Editing a minibinder against DNA endonuclease V

The target is DNA endonuclease V from Kyanoviridae, possibly a single domain of it.

Target sequence: MINFDQITVIDDFLPEEQFQQISSLVMNTSENKFPFFIQKDVADHDETSGPWSWYATHTFFIEDEVHCVHFPLIKELFLNKFRNELNIMSGIIRVRANFYPWTSEVKSHNWHQDYPNLNNNAALFSLNTCDGHTSFKNAGDIDSVANRMIFFNAHQEHCSSTTSNSYGRYNINFNFL

Starting minibinder: GEEEKLEEAKKIVRKFLEELKESEEDREYRIKSLEQLEKIDNLDEIEELVEEVEQKYPDNENVKIYFKVIKHFLREF

Backbone model:
Amino acid sequence: MINFDQITVIDDFLPEEQFQQISSLVMNTSENKFPFFIQKDVADHDETSGPWSWYATHTFFIEDEVHCVHFPLIKELFLNKFRNELNIMSGIIRVRANFYPWTSEVKSHNWHQDYPNLNNNAALFSLNTCDGHTSFKNAGDIDSVANRMIFFNAHQEHCSSTTSNSYGRYNINFNFL
Amino acid sequence: GEEEKLEEAKKIVRKFLEELKESEEDREYRIKSLEQLEKIDNLDEIEELVEEVEQKYPDNENVKIYFKVIKHFLREF
Repeated sequence: MINFDQITVIDDFLPEEQFQQISSLVMNTSENKFPFFIQKDVADHDETSGPWSWYATHTFFIEDEVHCVHFPLIKELFLNKFRNELNIMSGIIRVRANFYPWTSEVKSHNWHQDYPNLNNNAALFSLNTCDGHTSFKNAGDIDSVANRMIFFNAHQEHCSSTTSNSYGRYNINFNFL
Repeated sequence: GEEEKLEEAKKIVRKFLEELKESEEDREYRIKSLEQLEKIDNLDEIEELVEEVEQKYPDNENVKIYFKVIKHFLREF
């Protein structure tokens, strides 16, 4: 049973064939098949921000709008499992892939809440193993490990990081009710 | 089944009603709406209640998010 007042980590979340399907789609090195859109800052900008604070995003779904033709795959691999197998989701708010850059040392981004005015749950699915992590203010760091799913309450403050041992760090973020 | 979908829809609607702001008008409306919600036994009435809340709070961004989420849920799940 998943308790969203804690951080739940599930390794090898998808069967290998399904994992390869989604990871090859999102991390596809073939030009122009899966676009990412550059964002200036992961979180609010302040005096600790720098040129490493940018990231890139690809929205599959937001609120009531499908933004990506691959959203049916997201439903099949993840959302149907959340609703029917894990029984943790009633409604979906947003599904978005994220890319964080390489930096010479791992840099943590500023603390944030995905939806500061909501008390919703989140999941984060790592597509590649690297020295980057997701940090929780009162619960420490969870490393990026390929095919690792983490579940947490998105209202608690958390932050992302860059990587120093990969070209970039890829994950898929889910916000849901 | 249909009963399970109704109960899940009620969970979503209950959550947004509980997150309405705490003015005196909001408190009275929230209480009345929660009482109404618990008596609802079909999905059409769920949609009617959500539309009433949206019309009462047209500039509330949380209400807008919940309205979109519940409509998607009713359409897809």

All structures and binding outcomes here are computed predictions, with no experiment behind them.

Step 1 applies K15H and K71R to the starting design, our first reference, and predicted binding is unchanged. In the binder's helix 1, His15 does what the lysine did, hydrogen bonding to the backbone of target Asn119 and resting against target Leu177. Position 71, in helix 4, makes no lasting contact either way. Neither edit is kept.

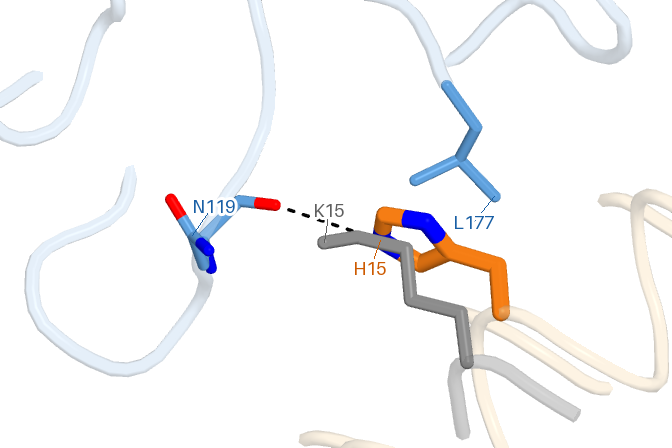
K15H beside target Asn119 and Leu177, with the old side chain gray, the new one orange and target residues blue. Each close-up shows one of several predicted models, with close polar atoms joined by dashes; the description keeps to bonds found in a majority of the models.

Step 2 tries N62P and K68R in helix 4, again leaving predicted binding unchanged. Pro62 still lies against target Asn117 and Leu118 but loses the asparagine's hydrogen bond to the Asn117 backbone. Arg68, positive like lysine, preserves the salt bridge to target Glu63 and the contact with Asp64. The reference stays.

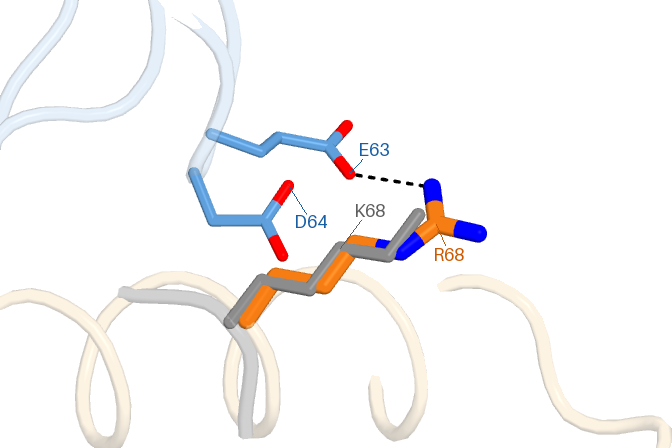
K68R with target Glu63 and Asp64.

Step 3 pairs K15H with F73H, and predicted binding holds level. His15 again bonds to the backbone of target Asn119. In helix 4, Phe73 only grazed target Arg83 and Ser90, whereas His73 hydrogen bonds to the Ser90 backbone. Binder Glu8 loses its own bond to Ser90, so gain and loss may cancel. Both edits are dropped.

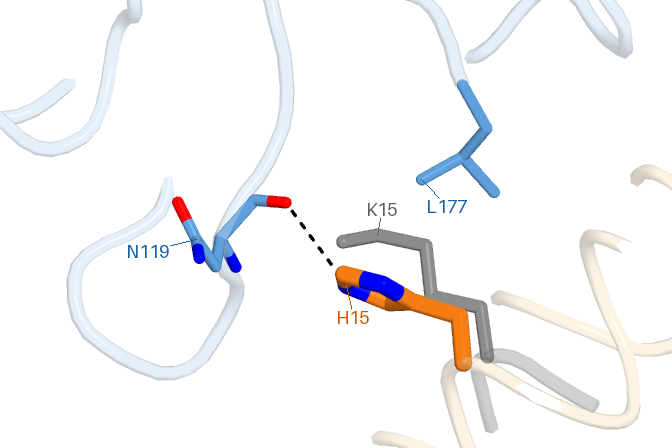
K15H with target Asn119 and Leu177.

With E8R and K15H in step 4, predicted binding is improved. Glu8, in helix 1, made a hydrogen bond to target Ser90. Arg8 instead lies along target Arg83 and bonds to Asn87 and the backbones of Arg83 and Met89. Arginine's reach and multiple hydrogen bond donors plausibly suit these backbone carbonyls, though the edit is not tested alone. His15 retains the lysine's contacts. This design becomes the reference.

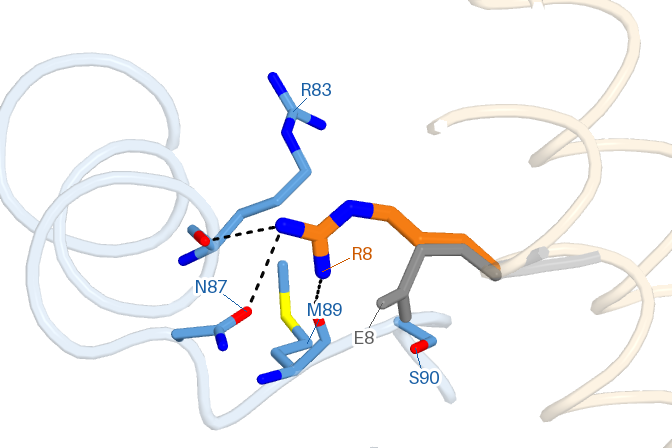
E8R with target Arg83, Asn87, Met89 and Ser90.

Step 5 introduces E19F and I65D. Predicted binding is greatly reduced, and the binder can no longer be placed reliably. Glu19, in helix 1, only brushed target Asn119, but Ile65, in helix 4, sat against target Glu63, Tyr115 and Leu118. Aspartate would put a negative charge beside an acid and two largely nonpolar side chains, a likely penalty, although the bulky Phe19 could contribute. The reference stands.

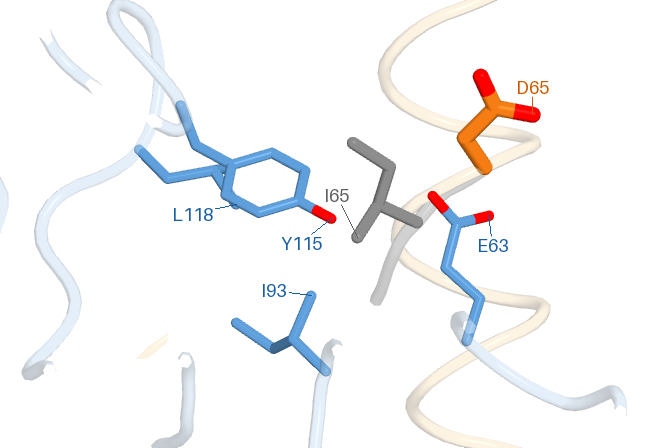
I65D laid onto the earlier design's pose, with target Glu63, Ile93, Tyr115 and Leu118.

Step 6, H15Q with K68N, reduces predicted binding. Gln15 keeps the bond to the target's Asn119 backbone but loses contact with Leu177. Neutral Asn68 still touches target Glu63 and Asp64 but cannot form a salt bridge. Either loss could matter, and a new salt bridge from binder Arg75 to target Asp64 apparently does not compensate. The edits are discarded.

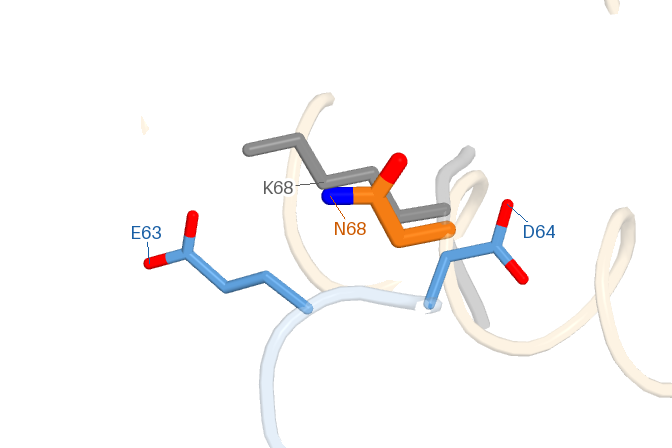
K68N with target Glu63 and Asp64.

Step 7 makes H15A and E76P, and predicted binding is reduced. Alanine is too short to hold target Asn119 and Leu177 as histidine did. In the binder's terminal loop, Pro76 gives up the glutamate's salt bridge to target Lys75. With two attachments gone at once, the cost cannot be assigned to either. The reference is retained.

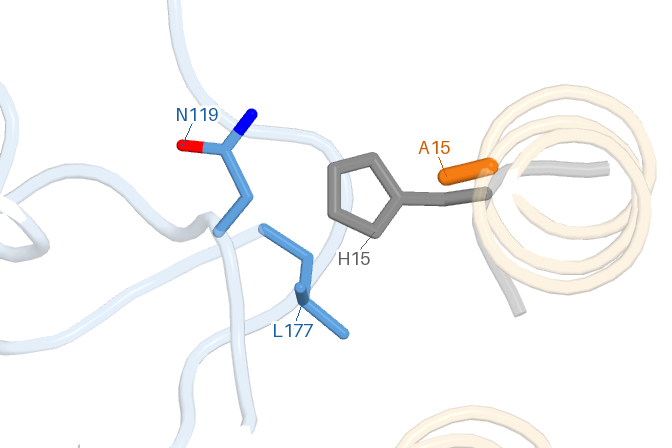
H15A with target Asn119 and Leu177.

Step 8 combines K71R and H72G in helix 4, and predicted binding is improved. His72 leaned on target Phe61 and Asp64, which Gly72 hardly reaches, while Arg71 just grazes Asp64. The gains appear in the terminal loop, where binder Glu76 makes a backbone hydrogen bond with target Lys75, and binder Phe77 meets target Lys75 and Leu79. Removing a side chain may let the loop settle closer, but the edits' effects are not separated. Both enter the reference.

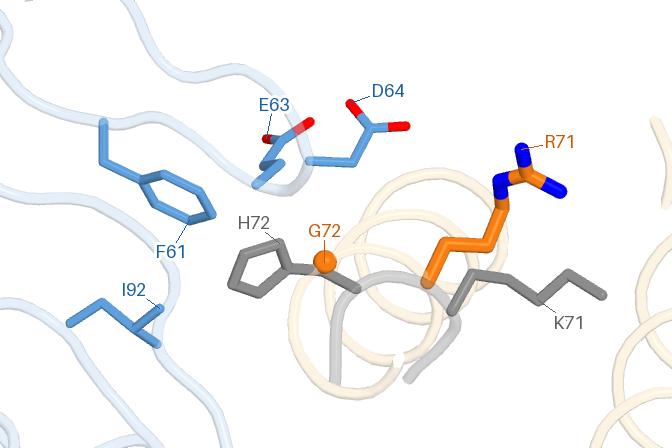
H72G and K71R with target Phe61, Glu63, Asp64 and Ile92.

Predicted binding is improved by R14N and K68R in step 9. Position 14, in helix 1, has no stable target contact before or after, and Arg68 repeats the lysine's salt bridge to target Glu63. Elsewhere, binder Glu4 gains a salt bridge to target Arg83 and binder Phe73 contacts that same arginine, while His15 loses its hydrogen bond. Contacts at the edited positions do not explain the gain, and K68R was part of a neutral pair in step 2. This is the new reference.

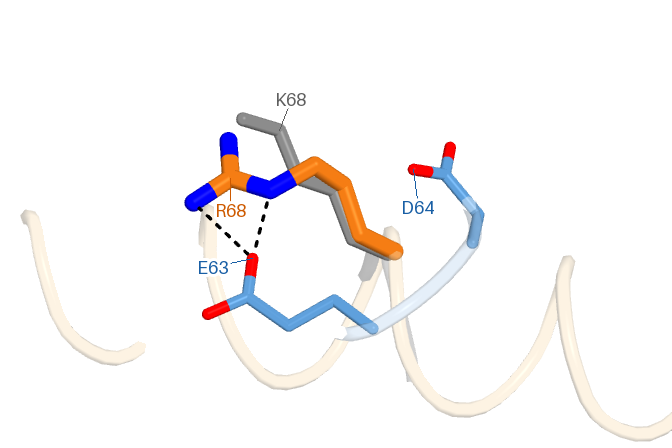
K68R with target Glu63 and Asp64.

Step 10 tests V69H and F77Y, and predicted binding falls sharply, with no dependable pose remaining. Val69, in helix 4, fitted against target Glu63, Gly91 and Ile93, where a larger, polar histidine may lack room. Phe77 touched target Lys75, Leu79, Arg83, Met89 and Ile92, and tyrosine's added hydroxyl could be awkward among them. Either edit might be responsible, and neither is kept.

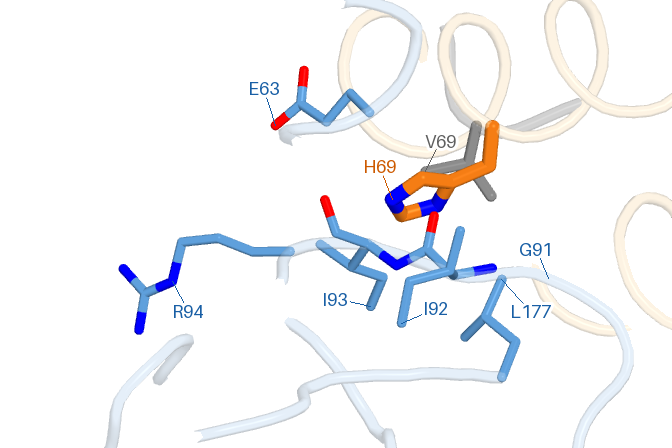
V69H laid onto the earlier design's pose, with target Glu63, Gly91, Ile92, Ile93, Arg94 and Leu177.

Under E4I and F73L in step 11, predicted binding is reduced. Ile4, in helix 1, cannot continue the glutamate's salt bridge to target Arg83. Phe73 lay against target Arg83 and Ser90, while the smaller leucine only skims Ser90. Both edits loosen the hold around Arg83, which probably explains the result. The reference is unaltered.

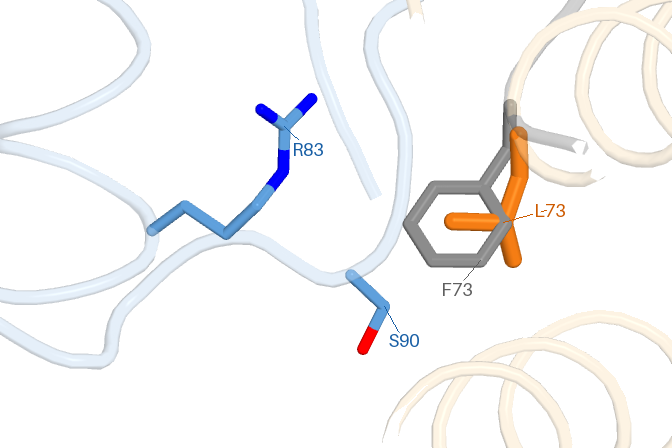
F73L with target Arg83 and Ser90.

Step 12 brings R75K and F77D, and predicted binding is improved. At the end of helix 4, Lys75 loses the arginine's hydrogen bond to the backbone of target Asp64, and Asp77 gives up all the phenylalanine's contacts. Helix 1 rearranges its contacts too: Arg8 trades bonds to target Arg83 and Asn87 for one to the Ser90 backbone, and Ile12 shifts from target Gly91 to Leu177. These changes offer no clear explanation, but they suggest that the Phe77 contacts are dispensable. Both edits join the reference.

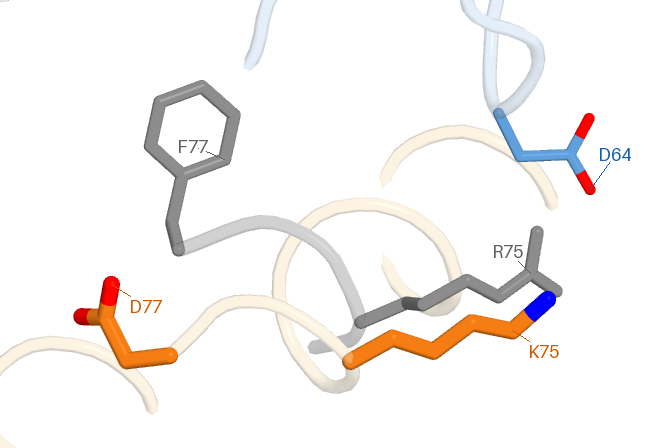
F77D and R75K near target Asp64, with the old binder laid onto the new pose.

Step 13 tries E35K and E76L, with predicted binding unchanged. Position 35, in helix 2, makes no persistent target contact with either charge. Glu76 has no stable partner in this reference, and Leu76 adds a nonpolar contact with target Phe61 that brings no evident benefit. The reference stays.

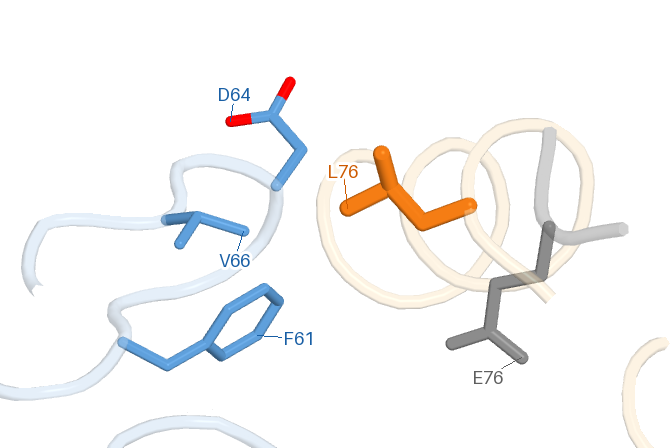
E76L with target Phe61, Asp64 and Val66.

In step 14, Q55K and F73H reduce predicted binding. Position 55, in helix 3, remains without a regular target partner. Phe73 covered target Gly91, whereas His73 only brushes Ser90, and the salt bridge between binder Glu4 and target Arg83 disappears. F73H was tolerated in step 3, where it gained a hydrogen bond, so its effect may depend on its surroundings. Q55K could also act indirectly. Neither edit is kept.

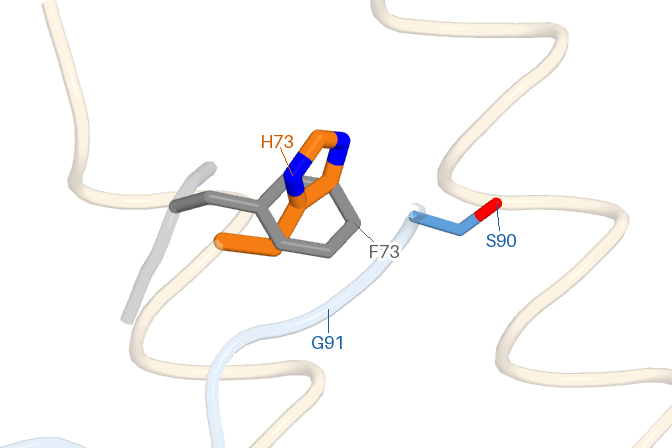
F73H with target Ser90 and Gly91.

Step 15 pairs I31E with E76L, and predicted binding is unchanged. Position 31, in helix 2, forms no lasting target contact as either residue. Leu76 again meets target Phe61, and again no gain follows, so the reference is retained.

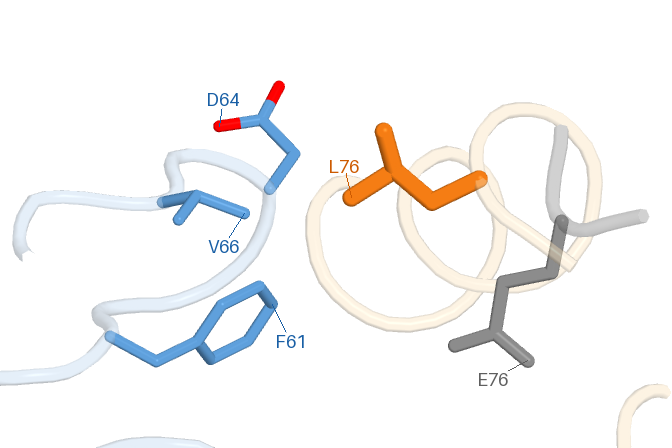
E76L with target Phe61, Asp64 and Val66.

The best design is the reference from step 12, carrying E8R, R14N, K15H, K68R, K71R, H72G, R75K and F77D. Its modelled interface is confident, and predicted binding is greatly improved over the start.

Final sequence: GEEEKLERAKKIVNHFLEELKESEEDREYRIKSLEQLEKIDNLDEIEELVEEVEQKYPDNENVKIYFRVIRGFLKED

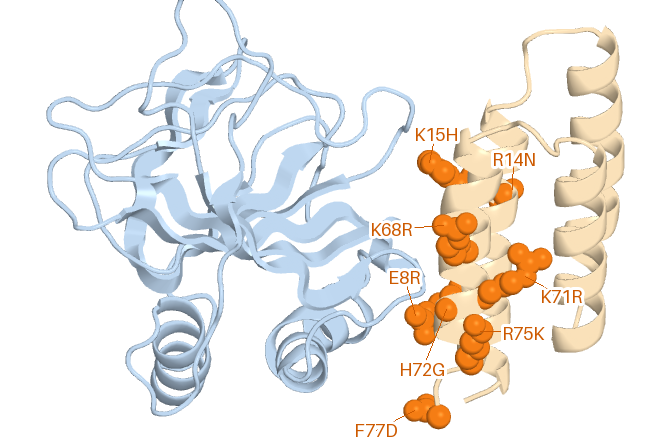
The final complex, with the target pale blue, the binder pale orange and side chains that differ from the start as orange spheres.

The predictions favor a binder that grips this target through helices 1 and 4, although paired edits leave each individual preference an inference. In helix 1, they favor an acid at position 4 for target Arg83, arginine at 8 to reach the backbone around Ser90, and nonpolar Ile12 against Ser90 and Leu177. Histidine or lysine suits position 15, beside target Asn119.

In helix 4, Ile65 and Tyr66 cover the patch formed by target Tyr115, Leu118 and Leu177, with Asn62 bonding to the Asn117 backbone nearby. The favored designs have lysine or arginine at 68 for target Glu63, compact Val69 against the target strand from Gly91 to Ile93, and Phe73 alongside. Glycine at 72 and aspartate at 77 are well accommodated, while leucine at 76 adds no evident benefit.

The predictions argue most strongly against the pairs that put aspartate at 65 or histidine at 69. They also disfavor designs that neutralize position 4 or 68, put alanine or glutamine at 15, or shrink Phe73 to leucine.